The target was a NUDIX hydrolase from Micrococcales.

Target sequence: MDVSFKAVLFDDAGRVLLGTNPRDEWELLGGRADPEDSGPADTITRELVEEAGVPIRVGHLIDIWYYDIPHEGRVAVASYLAHFIGPATLQASHEHSRLAFFSIDELDGLRMPSQYATTIRAAATYLHDRQQKGIQ

Starting minibinder: MELLESFGFDKLNEKEQPSAVLLALFILHVKAGDPVKFSDEDLEKIYNFILKFGNDSLLKIFEENVEKFRQ

A model of the two together, with the target as the first chain:
């Protein structure tokens, strides 16, 4: 069984970065390991540069869920909270024809597997709790 | 190397598979030298999975590294 490593990235307004796939569905950015990757954080960092041209730091593991793909089997989706390093200048790739930031309130209106929305909300709750404890 | 295949992932039930993936991720981070934060709940799932399906060597790796993943 394969594992797909995904990043949950929020901008300063609390909007999450998503990209479209070839079926015009929204998804978290990331992907599968390459032979050159030293581990999950390296995989995610490489994928974000490739897909969006953005450097990131990988942080907290948020959740794992299983996507049952018809005729292809089950893929484990492992999602990590990640953070932009410096200003983010987005650059679309072949894998994601469009990149965009969405507020949490917009997620239910997107063509997207509902489990991504669950993951994103969990990440937002975690981040919000840390911010409340840290400053003001 | 496919860590999930080494655990016989396809033979695990739906309650066991999430813990096996957590353990595989933990080991990958240990080998890469890039610990990231895991929740205490997830670390407990890894520990219990090792006790049930693992061995003494895997338990030793977990115990020697787990504190890096709490912070």
């Amino acid at each position: 069984m394969d594992v797909s490593f995904k990043a949950v990235l929020f901008d300063d307004a609390g909007r999450v970065l998503l990209g479209t796939n070839p079926r015009d569905e929204w998804e978290l950015l990331g992907g599968r390991a390459d032979p050159e990757d030293s581990g999950p954080a390296d995989t995610i960092t490489r994928e974000l540069v490739e897909e969006a041209g953005v450097p990131i730091r990988v942080g907290h593991l948020i959740d794992i869920w299983y996507y049952d793909i018809p005729h292809e089997g089950r893929v484990a989706v492992a999602s990590y909270l990640a953070h932009f390093i410096g200003p983010a200048t987005l650059q679309a790739s072949h894998e994601h024809s469009r990149l965009a930031f969405f507020s949490i309130d917009e997620l239910d209106g997107l063509r997207m597997p509902s489990q991504y929305a669950t993951t994103i909300r969990a990440a937002a709750t975690y981040l919000h709790d840390r911010q409340q404890k840290g400053i003001q | 190397m496919e860590l999930l295949e080494s655990f016989g992932f396809d033979k695990l039930n739906e309650k066991e598979q999430p813990s096996a993936v957590l353990l595989a991720l933990f080991i990958l981070h240990v080998k890469a030298g890039d610990p990231v934060k895991f929740s205490d709940e997830d670390l407990e799932k890894i520990y219990n999975f090792i006790l049930k399906f693992g061995n003494d060597s895997l338990l030793k790796i977990f115990e020697e590294n787990v504190e890096k993943f709490r912070q």

Structures and binding changes were computed, not measured, with each outcome reflecting how a model scored the variant's predicted interface.

## Variant 1: Q17E

Q17E, in the binder's second helix, ranked worse than the starting design. It turned a neutral amide into an acid, but neither design could be placed reliably on the target, so no contact explained the loss.

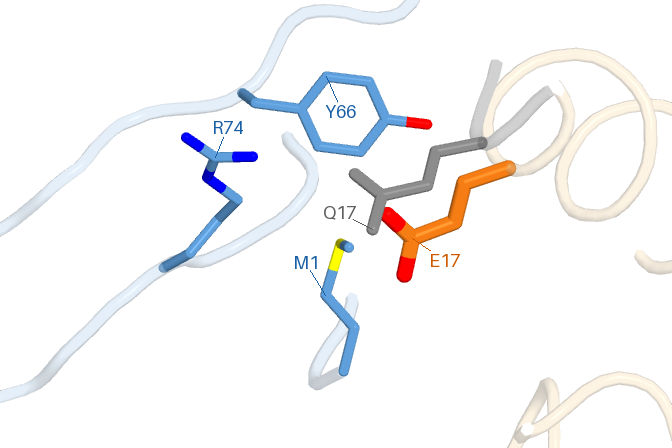
Q17E near target Met1, Tyr66 and Arg74, with the old side chain gray, the new one orange and target residues blue. Each close-up shows one of several predicted models, with close polar atoms joined by dashes; the text counts only contacts that most of the models share.

## Variant 2: H29G+K37Y

H29G+K37Y was predicted to be harmful. Glycine tends to destabilize helices and may have weakened helix 2, but the binding mode remained uncertain, and the new loop tyrosine could also have been responsible.

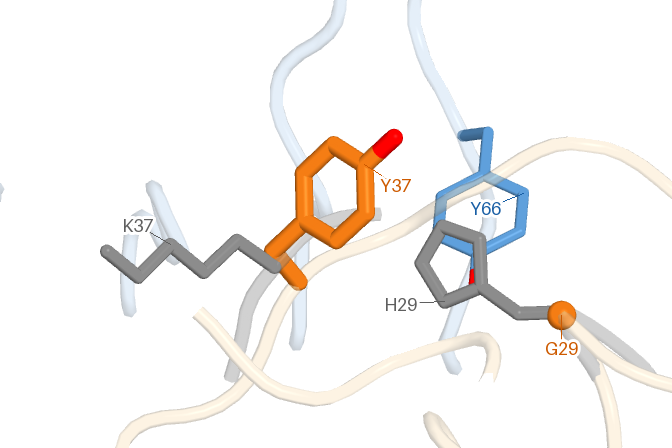
H29G+K37Y with target Tyr66, the old binder superimposed on the new pose.

## Variant 3: L25A+E44Q

L25A+E44Q was inferior by the score. The edits trimmed a hydrophobic side chain in helix 2 and removed a charge from helix 3, with no dependable complex to show which mattered.

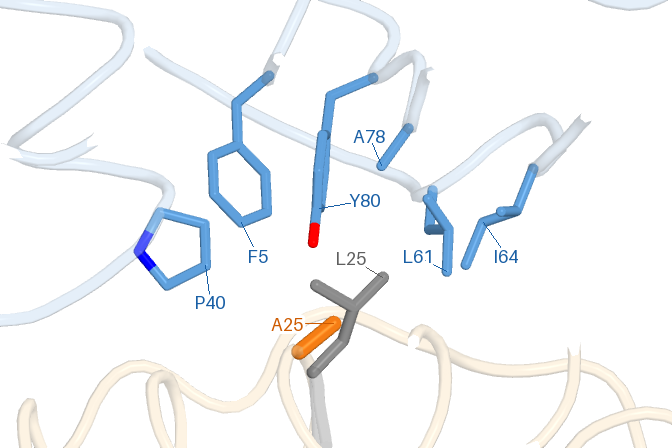
L25A near target Phe5, Pro40, Leu61, Ile64, Ala78 and Tyr80.

## Variant 4: L22A+L25Q

L22A+L25Q ranked worse, leaving the starting design as the running best. Losing two leucines made helix 2 less hydrophobic, a possible cause that the uncertain placement could not confirm.

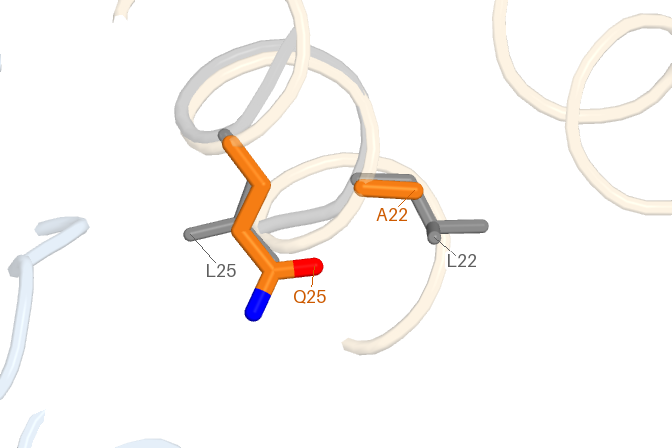
L22A+L25Q, the old binder superimposed on the new pose, with no target residue near enough to draw.

## Variant 5: D34E

D34E was predicted to boost binding greatly and became the running best. The binder now had a well-defined position, in which its loop residue Glu34 lay against target Gly39, Pro40 and Ala41 and hydrogen-bonded to the backbone of Ala41 and Asp42. Target Pro40 begins a helix, and the exposed amides of a first helical turn suit a carboxylate. Glutamate's extra methylene probably supplied reach that aspartate lacked.

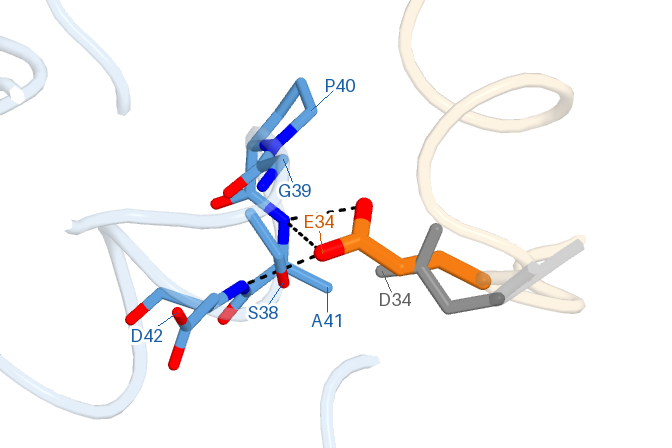
D34E beside target Ser38, Gly39, Pro40, Ala41 and Asp42.

## Variant 6: L4P+L25F

L4P+L25F ranked far worse than the running best, and the placement became uncertain. Binder Leu4 had only grazed target Met1, whereas Leu25 had nestled against target Phe5, Leu61 and Ile64. Proline may have disrupted helix 1, or phenylalanine may have crowded that hydrophobic patch.

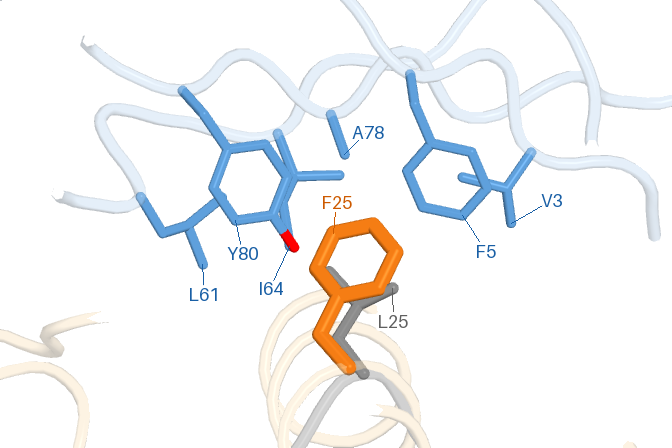
L25F superimposed on the earlier pose, with target Val3, Phe5, Leu61, Ile64, Ala78 and Tyr80.

## Variant 7: F38I

The loop edit F38I was predicted to diminish binding. Both side chains contacted target Leu61, but binder Lys37 lost its backbone hydrogen bond with target Gly59. The β-branched isoleucine perhaps shifted the loop, and a new bond from the backbone of binder Gln17 to target Tyr66 apparently did not compensate.

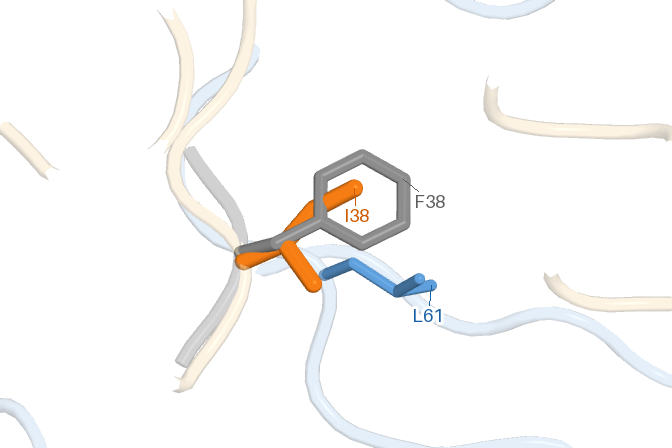
F38I beside target Leu61.

## Variant 8: H29Y

H29Y was predicted to be severely damaging. From helix 2, binder His29 had touched target Pro40 and Tyr80 and hydrogen-bonded to the latter. The variant had no reliable binding mode, suggesting that the longer tyrosine could not reproduce this fit.

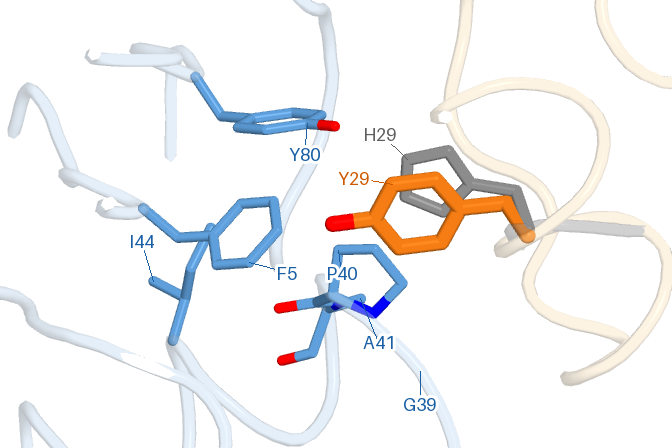
H29Y superimposed on the earlier pose, with target Phe5, Gly39, Pro40, Ala41, Ile44 and Tyr80.

## Variant 9: V21I+Q71D

V21I+Q71D was superior by the score, and both edits were carried forward. In helix 2, Ile21 kept valine's contacts with target Ile64 and Tyr66. At the binder's C-terminus, Asp71 retained glutamine's hydrogen bond to target Tyr126, added one to His60 and formed a salt bridge with Arg130. Hydrogen bonds also appeared from binder Gln17 to target Tyr66 and from the binder's Lys37 backbone to target His60. Charge pairing, fuller hydrophobic packing or both could have contributed.

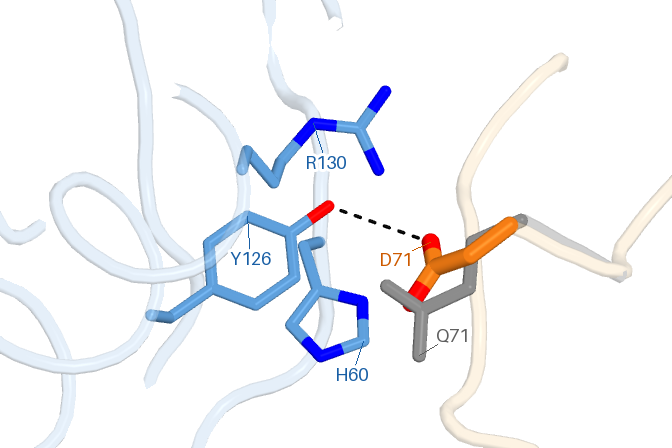
Q71D with target His60, Tyr126 and Arg130.

## Variant 10: L25D

With L25D, the design ranked far worse and lost its defined placement. Binder Leu25 had rested on target Phe5, Leu61 and Ile64, where a carboxylate would probably have had to shed water without gaining a polar partner.

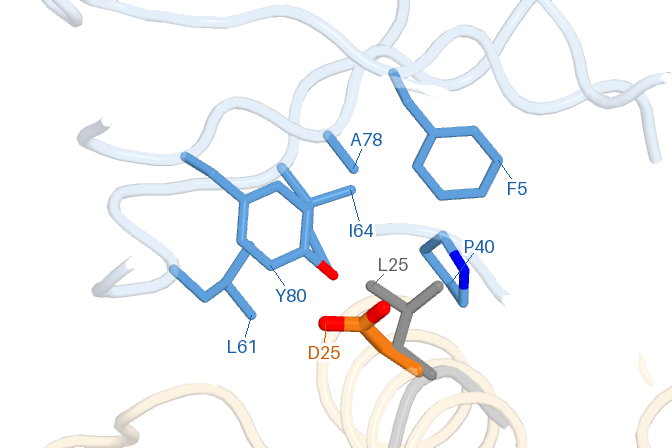
L25D superimposed on the earlier pose, with target Phe5, Pro40, Leu61, Ile64, Ala78 and Tyr80.

## Variant 11: D71Y

D71Y was predicted to be harmful. Binder Tyr71 leaned against target His60 and Arg130, but aspartate's salt bridge and its hydrogen bonds to target His60 and Tyr126 were gone. Packing alone seemed a poor substitute for these polar interactions.

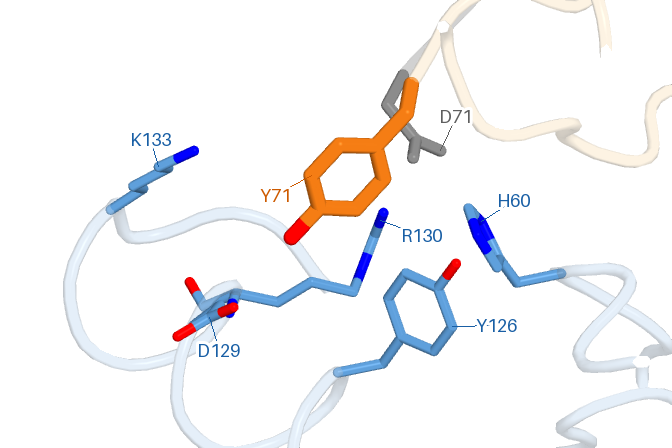
D71Y with target His60, Tyr126, Asp129, Arg130 and Lys133.

## Variant 12: L25I+K37E

By the score, L25I+K37E was far inferior, and no trustworthy complex emerged. Isoleucine branches closer to the backbone than leucine and may have fitted poorly against target Phe5, Leu61 and Ile64. However, the charge also reversed at binder position 37, which had adjoined target His60, so this variant alone could not assign the blame.

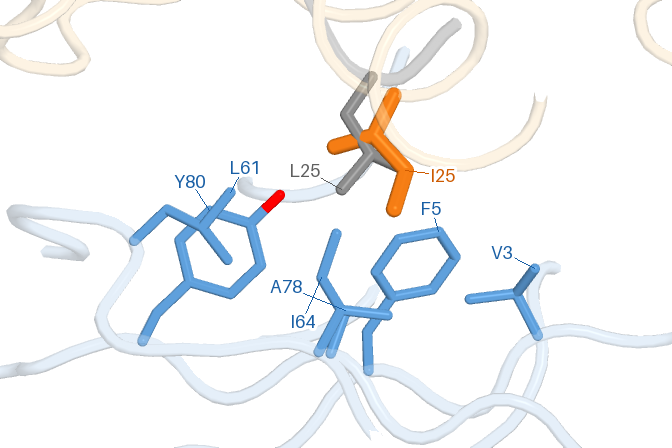
L25I near target Val3, Phe5, Leu61, Ile64, Ala78 and Tyr80.

## Variant 13: L28Q

L28Q was predicted to diminish binding sharply. Leu28, in the binder's second helix, had covered target Pro40, whereas the variant could not be positioned with confidence. A polar amide was probably a poorer partner for the nonpolar proline ring.

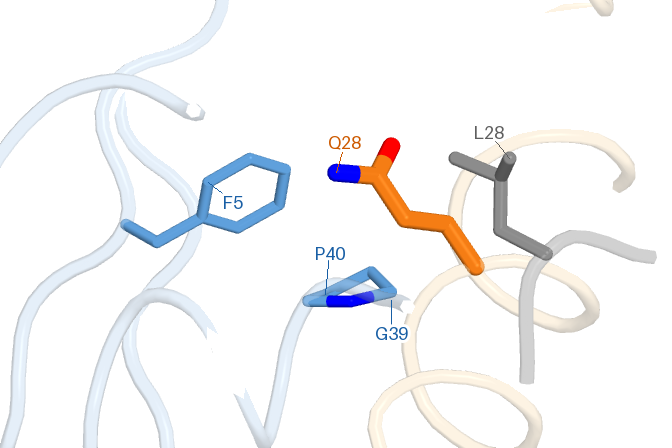
L28Q superimposed on the earlier pose, with target Phe5, Gly39 and Pro40.

## Variant 14: P18W+D71H

P18W+D71H ranked far worse. In helix 2, Pro18 had brushed target Ile64, while Trp18 met Tyr66 instead. Binder His71 hydrogen-bonded to target Tyr126 and Arg130 but lacked the salt bridge, and target His60 lost its hydrogen bonds with binder positions 37 and 71. Either tryptophan's bulk or the missing negative charge could have accounted for the drop.

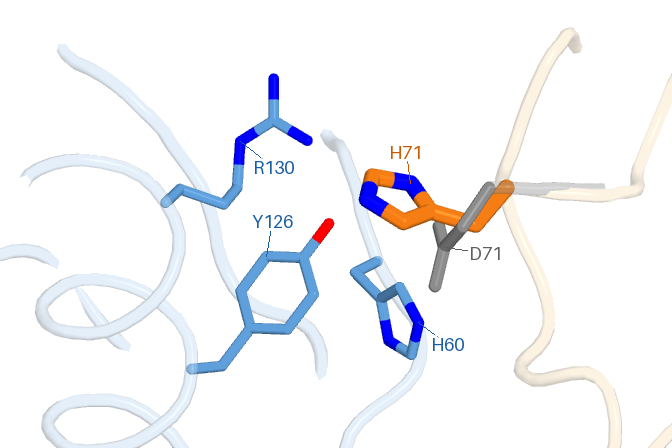
D71H with target His60, Tyr126 and Arg130.

## Variant 15: P35I+K37E

The loop edits P35I+K37E were predicted to be advantageous and entered the running best. Binder Ile35, like the proline, only skimmed target Val58. Glu37 preserved lysine's backbone pairing with target Gly59 and Leu61, and its hydrogen bond with His60 now ran to that residue's backbone. Binder Val36 gained packing against target Tyr80, as did binder Asp71 against target His60, so the loop may have settled more snugly. Neither edit was tested alone, but the presence of Glu37 here pointed to L25I as the likelier problem in variant 12.

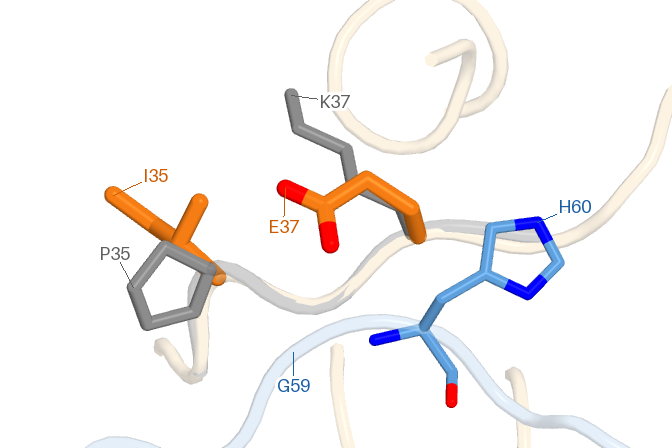
P35I+K37E beside target Gly59 and His60.

## Variant 16: E34V

E34V was predicted to be highly damaging and left the binding mode unresolved. Valine's side chain could not replace the hydrogen bonds from binder Glu34 to the backbone of target Ala41 and Asp42. Together with variant 5, this suggested that the site needed both a hydrogen-bond acceptor and sufficient reach.

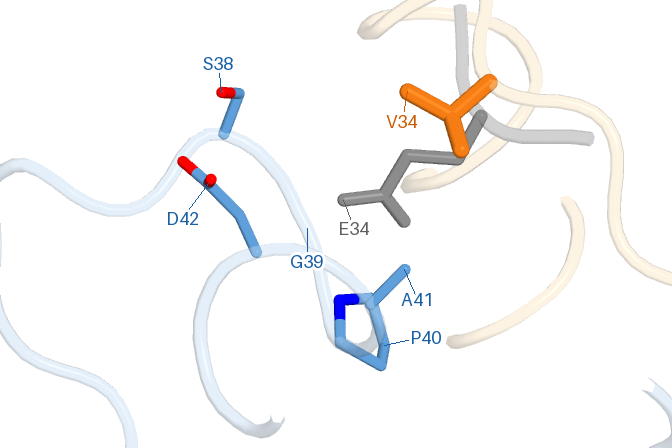
E34V beside target Ser38, Gly39, Pro40, Ala41 and Asp42.

## The final design

The best design combined V21I+D34E+P35I+K37E+Q71D. It ranked far better than the start and had a confidently predicted interface.

Final sequence: MELLESFGFDKLNEKEQPSAILLALFILHVKAGEIVEFSDEDLEKIYNFILKFGNDSLLKIFEENVEKFRD

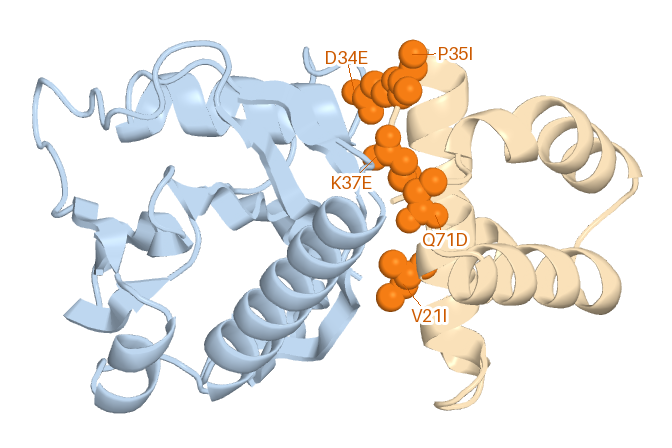
The final complex, with the target pale blue, the binder pale orange and side chains that differ from the start as orange spheres.

The predictions favored an aliphatic face on the binder's second helix: Ile21, Leu22 and Leu25 over the patch formed by target Phe5, Ile64 and Tyr66, and Leu28 on target Pro40. Alongside them, binder His29 and Gln17 hydrogen-bonded to target Tyr80 and Tyr66, respectively.

In the following binder loop, the clearest preference was for Glu34, an acid long enough to reach the start of a target helix. Binder Val36 and Phe38 provided hydrophobic packing, while position 37 paired with the target backbone at Gly59 and Leu61, as either lysine or glutamate. At binder position 71, the predictions favored a small acid hydrogen-bonding to target His60 and Tyr126, although its salt bridge was not among the final contacts.

Single edits to the binder argued against an acid at 17 or 25, glutamine at 28, tyrosine at 29 or 71, aspartate or valine at 34, and isoleucine at 38. Even hydrophobic replacements for Leu25 looked risky, though they were tried only alongside other edits.